# Side-chain substitutions in an antibody Fv against the ribonuclease P protein

The target is the protein component of ribonuclease P from Betaproteobacteria.

Target sequence: MDVLNPENLDFSFPDKRRLHAAAEFSQVFAARRVLRGSFFNLHYLAVRPTALPAGIGARIGLVVAKKLARRAVQRNLLKRLAREAFRHAHGGLPPYDLVLRLSRPVAGSLQAETRHAWRADIDQLLGRLAGLAQRQGQN

Starting Fv, numbered sequentially along each chain: VH: QVQLQESGPGLVKPSQTLSLTCTVSAYSISDGDFWNWIRQHPGKGLEWIGYINFVGITNYNPSLKSRVTISRDTSKNQFSLKLSSVTAADTAVYYCARIDVGKRNESWGQGTTLTVSS VL: DIQMTQSPSSLSASVGDRVTITCRASQNIGDYLAWYQQKPGKVPKPLIYSASNLYSGVPSRFSGSGSGTDFTLTISSLQPEDVATYFCHQVYLGTETFGAGTKLELK

Predicted structure:
């Protein structure tokens, strides 16, 4: 399973708030830091190896492997939910590089309960990251 | 308990390619962690060769990168090392290891001795 | 490339002594450091992860401290079974480096 395969990477977030290259995804994974959710894992890199301009804030990439979400409508919904959750949470997030990765096969149907569960999982992961960064912000 | 076992030849001739395989039990190599090759020359310290991680991304020691390939076969739950153009300087004990400094998921194989000799 | 400078290279101490081994990284590696113990003819055994957290089954006389560039492994009261070589290991961002090791012997 090659995460760097372009078909598994999402570059649809706003330019200044997205990871631009497969190498940036690789660096986030190499940080070896992850918050695990019910459907997603949130990988994070707290200290960027290359400084970015002030005001950039958090950046995010999304990984949705086709074997875990076989239908395009499922993948497109996951991308939209992640984008909206990240946009809503952004001002409260530390200036980390993030990768949100689908970690479980999704059900075949797209019921409202499933969509709510996915969104809730993303929200709690982003909330946990913000909380963790607050406890570490004194350093 | 996660267990790792190295397999491969004990003797390789100069200029050949070393090929080692690590078989992992009780944990899927695609579920998490970093799957490493590390070597130790006689009477010396540890040298990191490289890893393949749970999503298939590889990273190599820059001093060895031109000669190293690490790959995996997730259906057999194995990962492998190839080191090309070996010389006597590549004689060492070779370990495979599951290494995750951020968690308590650390496991090492017993090591396999490789000798490069005419 | 991140260099790890480990000191001392060898050390002699008596049972009951406090032993201190240090590693310095050539750049800030946060807490991305582990410590290992290796006895002759044996595989390395993990002691400390994330600079200061003790692995299960490791005696409480072992402790780790530091962050950023300077790290310390401490044995509060040396025991005979602690005779070994000790290595630090950094895993920051894609490459890994072991320290050269510290050979610990009894006086």
């Amino acid at each position: 399973m090659d995460v760097l395969n372009p078909e598994n990477l999402d570059f649809s977030f706003p330019d200044k708030r997205r990871l631009h290259a497969a190498a940036e995804f690789s660096q986030v994974f190499a940080a070896r830091r992850v918050l695990r959710g019910s459907f997603f894992n949130l990988h994070y890199l707290a200290v960027r190896p290359t400084a970015l301009p002030a005001g950039i804030g958090a950046r995010i990439g999304l990984v949705v492997a086709k074997k875990l979400a076989r239908r395009a409508v499922q993948r497109n919904l996951l991308k939209r939910l992640a984008r909206e959750a990240f946009r809503h949470a952004h001002g409260g997030l530390p200036p980390y590089d993030l990768v949100l990765r689908l970690s479980r096969p999704v059900a075949g149907s797209l019921q409202a309960e499933t969509r709510h569960a996915w969104r809730a999982d993303i929200d709690q992961l982003l909330g946990r990251l913000a909380g963790l960064a607050q406890r570490q912000g004194q350093n | 308990q996660v267990q790792l076992q190295e397999s491969g030849p004990g003797l390789v001739k100069p200029s050949q390619t070393l090929s080692l395989t690590c078989t992992v039990s009780a944990y899927s190599i695609s579920d998490g962690d970093f799957w490493n090759w590390i070597r130790q020359h006689p009477g010396k310290g540890l040298e990191w060769i490289g890893y393949i991680n749970f999503v298939g991304i590889t990273n190599y020691n820059p001093s060895l990168k031109s000669r190293v390939t690490i790959s995996r076969d997730t259906s057999k739950n194995q990962f492998s090392l190839k080191l090309s153009s070996v010389t006597a300087a590549d004689t060492a004990v070779y370990y495979c290891a599951r290494i995750d400094v951020g968690k308590r998921n650390e496991s090492w194989g017993q090591g396999t001795t490789l000798t490069v000799s005419s | 490339d991140i260099q790890m400078t480990q000191s001392p290279s060898s050390l002699s101490a008596s049972v009951g002594d406090r032993v201190t081994i240090t590693c310095r990284a050539s750049q800030n590696i946060g807490d991305y450091l582990a410590w290992y113990q290796q006895k002759p003819g044996k595989v390395p055994k993990p002691l400390i992860y994330s600079a200061s957290n003790l692995y299960s089954g490791v005696p409480s006389r072992f402790s780790g401290s530091g962050s950023g560039t300077d790290f310390t492994l401490t044995i509060s009261s040396l025991q005979p079974e602690d005779v070994a070589t000790y290595f630090c290991h950094q895993v920051y961002l894609g490459t890994e480096t072991f320290g050269a090791g510290t050979k610990l012997e009894l006086k």

All structures and binding outcomes here are computed predictions, not measurements.

Candidate 1. The starting design, our first reference, receives heavy-chain R104Q in CDR-H3 and light-chain V91Y in CDR-L3. Arg104 has no stable contact, while Val91 rests against target Arg32. The predicted effect of the pair on binding is favorable. Gln104 also makes no stable contact, and Tyr91 only grazes target Ala30 through Arg33. Nearby, light-chain Tyr32 moves its hydrogen bond from the backbone of target Ala31 to that of Ala46 and meets Leu45. Light-chain Asp31 gains a backbone hydrogen bond to target Arg33, while light-chain Leu93 leaves Ala31. This reseating may explain the gain, though neither substitution can be credited alone. Both are carried forward as the new reference.

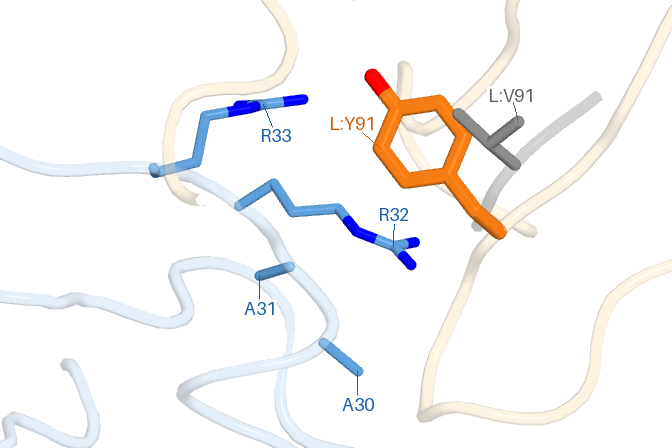
Light-chain V91Y beside target Ala30, Ala31, Arg32 and Arg33, with the old side chain gray, the new one orange and target residues blue. The close-ups each come from a single predicted structure, whose polar contacts are dashed; the description keeps to bonds found in a majority of the models.

Candidate 2. Heavy-chain V55I in CDR-H2 is paired with light-chain G94V in CDR-L3. Val55 brushes target Phe29, and Gly94 brushes target Ala30. Taken together, the substitutions appear to disfavor binding strongly in the model. Ile55 packs against Phe29 and Val94 against target Gln27, but light-chain Asp31 and Tyr32 lose the contacts they had just gained. The added bulk may push the light chain back toward its earlier seating.

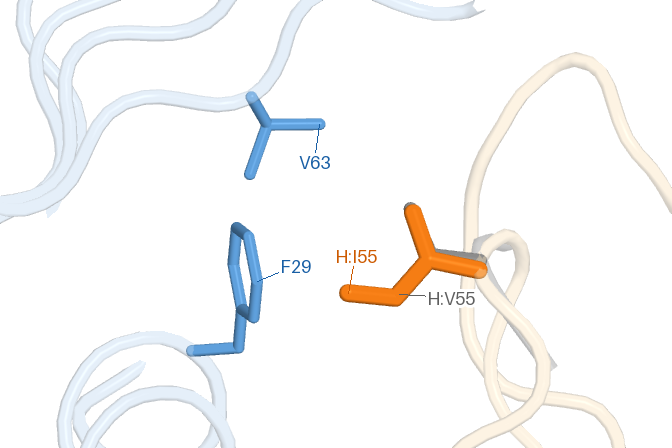
Heavy-chain V55I with target Phe29 and Val63.

Candidate 3. Heavy-chain F34V alters a CDR-H1 residue that lies against target Phe29, Ala30 and Arg32. This variant gives a large loss of predicted affinity. No reliable pose emerges, so new contacts cannot be described. Valine is probably too short to cover the helix surface that the ring spans.

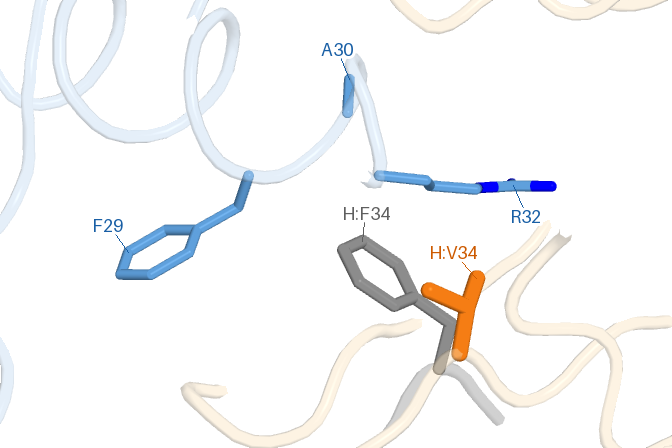
Heavy-chain F34V with target Phe29, Ala30 and Arg32.

Candidate 4. Heavy-chain F34M replaces the same ring, and light-chain L93F replaces a CDR-L3 leucine that touches target Gln27, Leu45 and Pro49. Given both, the binder is expected to bind much worse. Again the complex cannot be modelled with confidence. Flexible methionine may be a poor substitute for a flat ring, or Phe93 may crowd its site; the pair does not separate these possibilities.

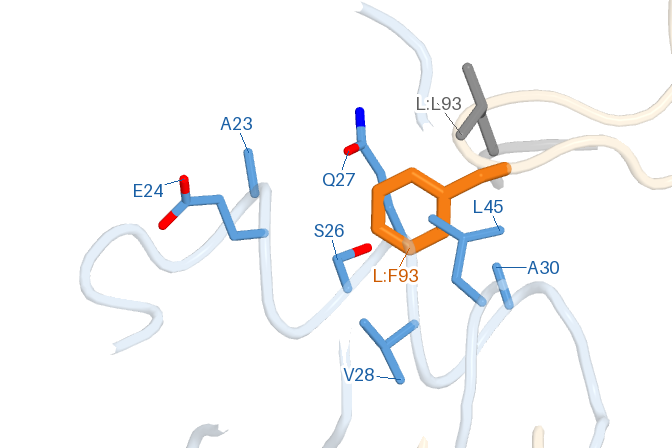
Light-chain L93F, laid onto the earlier design's pose, with target Ala23, Glu24, Ser26, Gln27, Val28, Ala30 and Leu45.

Candidate 5. The heavy chain receives S28N in CDR-H1 and F54H in CDR-H2. Ser28 has no lasting contact, whereas Phe54 packs against target Phe29 and Arg101. With these substitutions, the modelled association deteriorates sharply, and the binder finds no dependable placement. A smaller, more polar ring beside Phe29 is a plausible cause, although Asn28 could also disturb its loop.

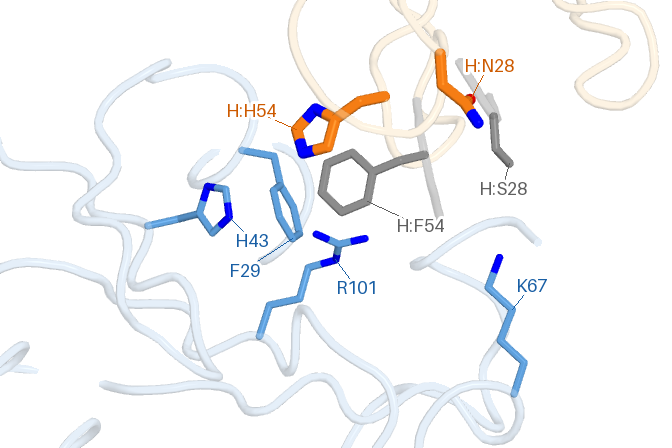
Heavy-chain F54H and S28N with target Phe29, His43, Lys67 and Arg101.

Candidate 6. The heavy chain receives Y51E in CDR-H2 and K103D in CDR-H3. Tyr51 lightly touches target Ser26, Ala30 and Arg32, and Lys103 lies against Arg32. The predicted effect on binding is severely detrimental. Both acids form salt bridges, Glu51 with Arg32 and Asp103 with target Arg36, and heavy-chain Phe54 reaches target His43. However, heavy-chain Phe34 leaves Ala30, and light-chain Tyr92 loses a hydrogen bond to the backbone of target Arg48. Charged groups are costly to strip of water, and the new bridges may not repay that cost and the lost contacts.

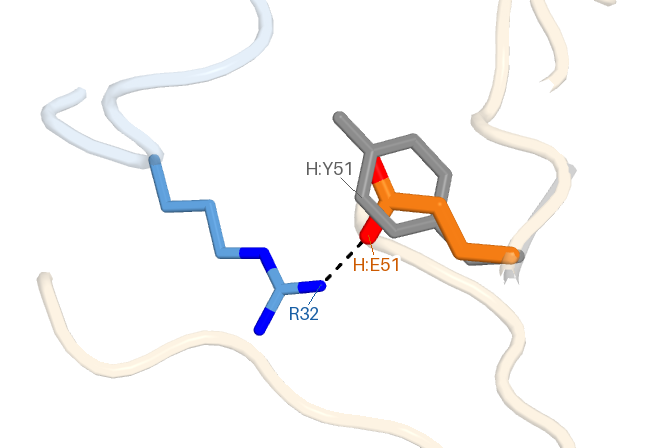
Heavy-chain Y51E with target Arg32, the old binder laid onto the new pose.

Candidate 7. Heavy-chain G102L changes a CDR-H3 glycine that skims target Arg32, Val34 and Arg36. Taken on its own, it appears to favor binding in the model. Leu102 packs against Val34 and Arg36 and forms a backbone hydrogen bond to Arg36. Heavy-chain Ile99 and Val101 now meet Arg32, while heavy-chain Phe34 leaves it and Asp100 gives up its salt bridge with Arg36. Leucine probably covers nonpolar strand surface that glycine leaves bare, and may steady the loop. This becomes the reference.

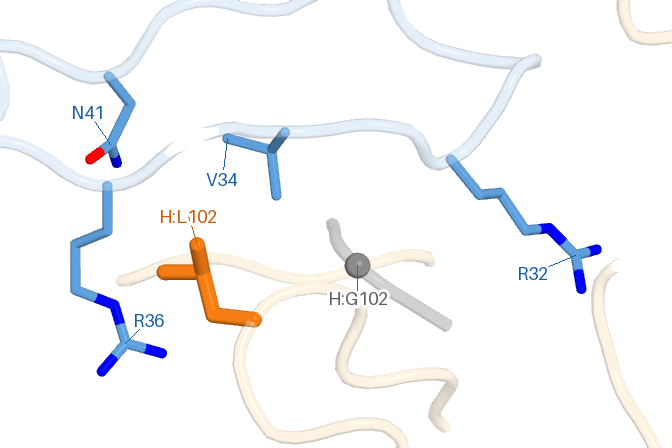
Heavy-chain G102L with target Arg32, Val34, Arg36 and Asn41.

Candidate 8. Light-chain H89I replaces a CDR-L3 histidine in marginal contact with target Arg32. The result is a large loss of predicted affinity. Ile89 makes no stable contact. Heavy-chain Asn59 loses its hydrogen bond to target Ser26 and heavy-chain Val101 leaves Arg32, although heavy-chain Asp31 gains a backbone hydrogen bond to target Arg101. These heavy-chain changes suggest that His89 helps position the two chains.

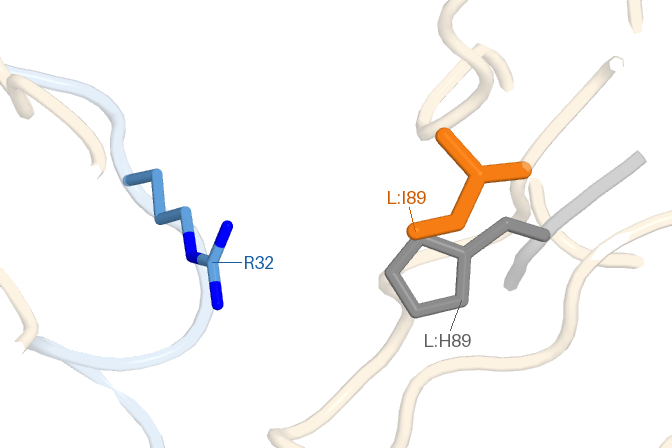
Light-chain H89I with target Arg32.

Candidate 9. Heavy-chain K103E reverses the charge of a residue that now just reaches target Arg36. Given this substitution, the binder is expected to bind about as well as before. Glu103 forms a salt bridge with Arg36, but water may compete well for both charges. Tolerance of an acid here casts suspicion on Y51E in candidate 6, without proving it responsible. The reference keeps Lys103.

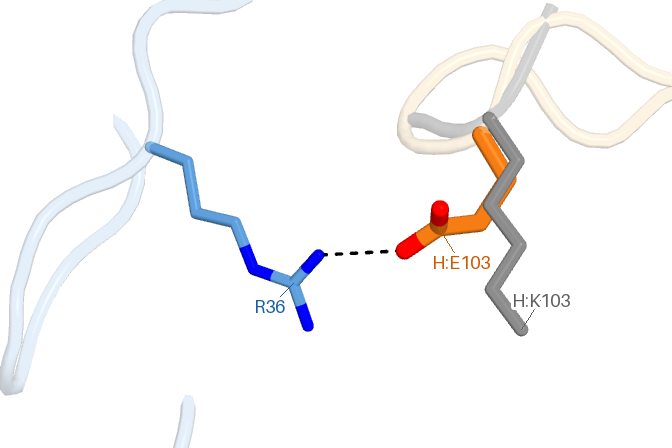
Heavy-chain K103E with target Arg36.

Candidate 10. Light-chain Y32F and Y91F each remove a hydroxyl. Tyr32, in CDR-L1, touches target Ala31, Arg33, Leu45 and Val47 and hydrogen-bonds to the Ala46 backbone; Tyr91 rests on target Arg32. With the pair, the predicted association deteriorates. Phe91 stays on Arg32, but Phe32 retains only Ala31. Light-chain Ser50 loses its hydrogen bond to Arg33, and heavy-chain Ile99 and Val101 leave Arg32, despite gains elsewhere on that chain. The Tyr32 hydroxyl may hold its ring in place, though its contribution is not isolated.

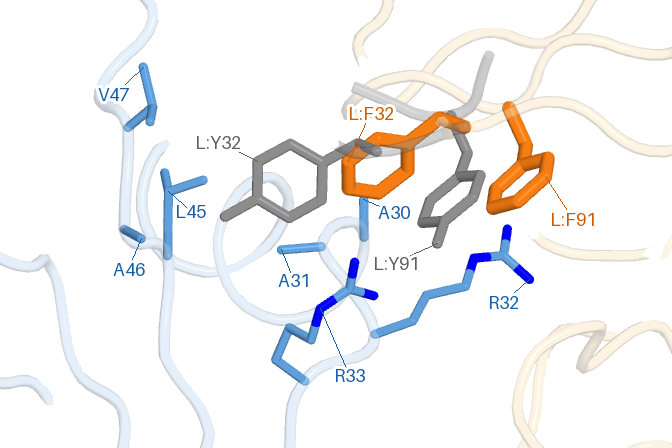
Light-chain Y32F and Y91F with target Ala30 through Arg33 and Leu45 through Val47.

Candidate 11. Light-chain Y32E puts an acid in place of the same tyrosine, which spans target Ala31, Arg33 and Leu45 through Val47. The computed effect on binding is strongly detrimental. Glu32 merely grazes target Ala30 and Ala31 and forms no salt bridge with Arg33. The light-chain Ser50 and heavy-chain Ile99 contacts disappear again. An unpaired charge probably suits this largely nonpolar patch poorly.

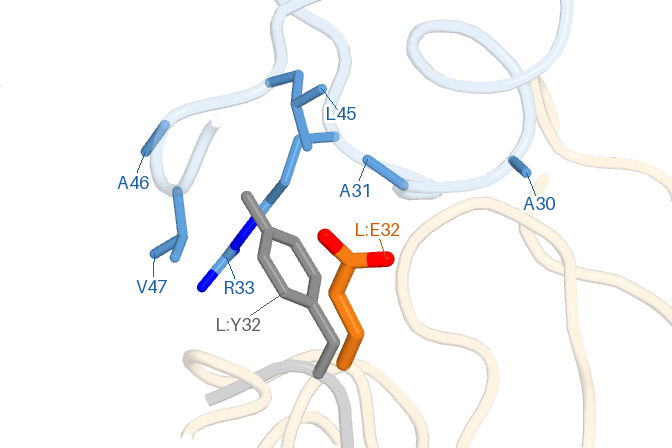
Light-chain Y32E with target Ala30, Ala31, Arg33, Leu45, Ala46 and Val47.

Candidate 12. Light-chain Y92F alters a CDR-L3 tyrosine that packs against target Val47 and hydrogen-bonds to the backbone of Val47 and Arg48. By itself, it appears to disfavor predicted binding greatly. Phe92 keeps the packing but loses the hydrogen bonding. Light-chain Tyr32 also lets go of target Ala46 and Val47, and heavy-chain Asn59 of target Ser26. Since only a hydroxyl is removed, that group likely anchors the binder to this target loop.

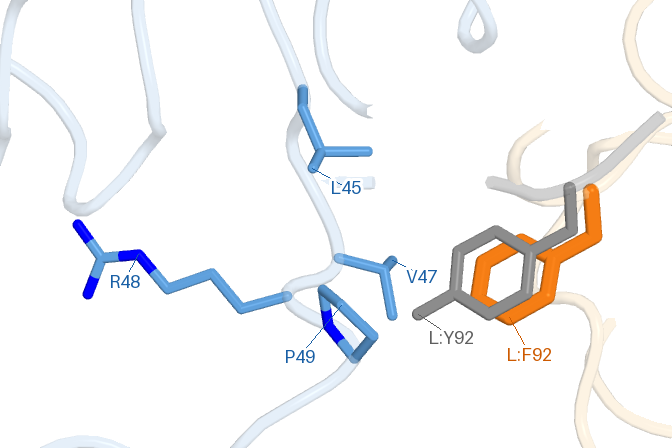
Light-chain Y92F with target Leu45, Val47, Arg48 and Pro49.

Candidate 13. Heavy-chain W35L changes a CDR-H1 residue with no stable target contact. This variant gives a gain in predicted affinity. Leu35 makes no such contact either, but heavy-chain Asp31 gains a salt bridge and a backbone hydrogen bond with target Arg101, and heavy-chain Phe54 reaches target His43. The benefit is presumably indirect, perhaps because a smaller side chain lets the neighboring loops settle differently. This becomes the reference.

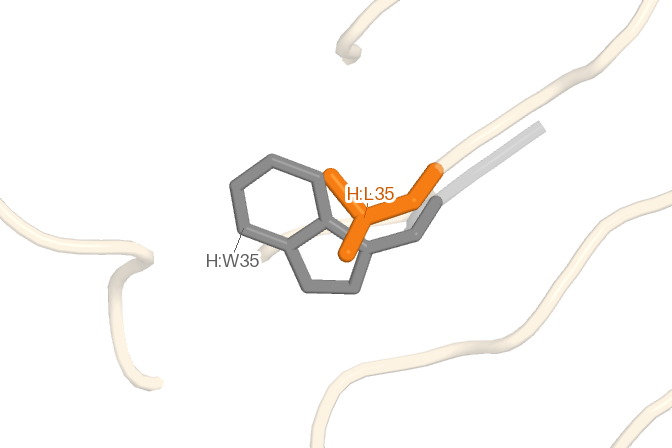
Heavy-chain W35L, with no target residue close enough to be drawn.

Candidate 14. Light-chain Y92I replaces the tyrosine that packs against target Val47 and bonds to its backbone. Given isoleucine here, the binder is expected to bind worse. Ile92 still touches Val47 but offers no side-chain hydrogen bond. As with phenylalanine, nonpolar contact alone seems insufficient.

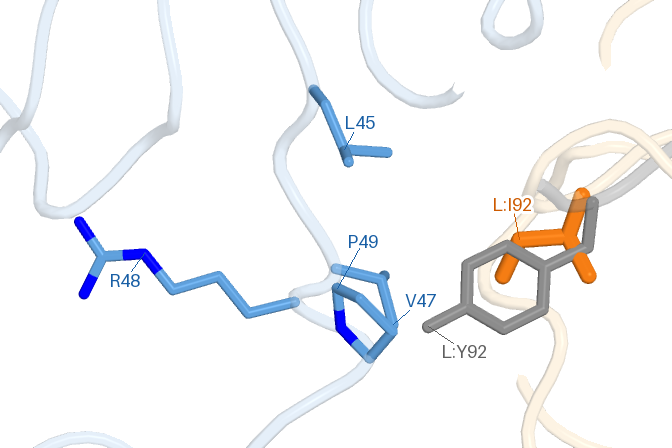
Light-chain Y92I with target Leu45, Val47, Arg48 and Pro49.

Candidate 15. Heavy-chain L102F is paired with light-chain Y32I. Leu102 covers target Val34 and Arg36, and Tyr32 spans target Ala31, Arg33 and Leu45 through Val47. With both substitutions, the modelled association seems to hold. Phe102 extends to target Asn41 but loses the backbone hydrogen bond to Arg36. Ile32 keeps only Ala31, and light-chain Leu93 leaves Leu45. New heavy-chain packing, Phe34 on target Arg32 and Val101 on Val34, may compensate, so the Tyr32 contacts seem dispensable in this setting. The reference is unchanged.

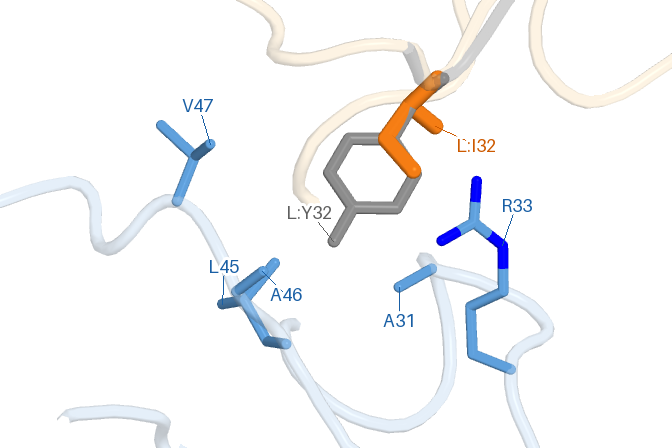
Light-chain Y32I with target Ala31, Arg33, Leu45, Ala46 and Val47.

Candidate 16. Heavy-chain L102Y again replaces the leucine that covers target Val34 and Arg36 and makes a backbone hydrogen bond to Arg36. The predicted effect on binding is about neutral. Tyr102 keeps the packing and extends it to target Asn41, hydrogen-bonding to Asn41 and target Arg101, but the bond to Arg36 is lost. The exchange may simply balance, and the reference keeps leucine.

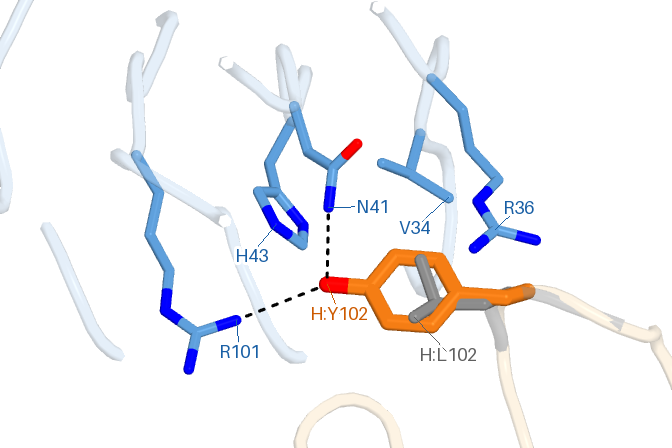
Heavy-chain L102Y with target Val34, Arg36, Asn41, His43 and Arg101.

The best design overall is candidate 13, carrying heavy-chain W35L, G102L and R104Q and light-chain V91Y. Its interface is confidently modelled, and it is predicted to bind far better than the start.

Final sequence: VH: QVQLQESGPGLVKPSQTLSLTCTVSAYSISDGDFLNWIRQHPGKGLEWIGYINFVGITNYNPSLKSRVTISRDTSKNQFSLKLSSVTAADTAVYYCARIDVLKQNESWGQGTTLTVSS VL: DIQMTQSPSSLSASVGDRVTITCRASQNIGDYLAWYQQKPGKVPKPLIYSASNLYSGVPSRFSGSGSGTDFTLTISSLQPEDVATYFCHQYYLGTETFGAGTKLELK

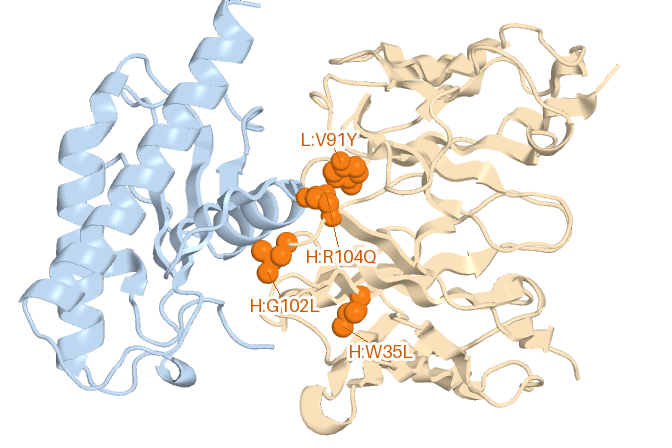
The final complex, with the target pale blue, the binder pale orange and side chains that differ from the start as orange spheres.

The predictions favor nonpolar cover for the target helix around Phe29, supplied by heavy-chain Phe34, Phe54, Val55 and Ile57. They also favor a sizable hydrophobic residue at heavy-chain 102, over target Val34 and Arg36, where leucine suffices. Behind the interface, leucine is preferred to tryptophan at heavy-chain 35, and histidine to isoleucine at light-chain 89.

At the target segment from Leu45 to Pro49, the models favor light-chain Tyr92, for its hydrogen bond to the target backbone, alongside light-chain Leu93. Light-chain 32 suits tyrosine, with isoleucine tolerated in the company of heavy-chain Phe102. Target Arg32 is enclosed by heavy-chain Ile99 and Val101 and light-chain Tyr91, and paired with light-chain Glu96. Target Arg33 pairs with light-chain Asp31, and target Arg101 with heavy-chain Asp31.

The predictions argue against shrinking heavy-chain Phe34, removing the light-chain Tyr92 hydroxyl, or placing an acid at light-chain 32. They also give no reason to add acids merely because the target is rich in arginine: the salt bridges introduced at heavy-chain 51 and 103 come with no predicted gain.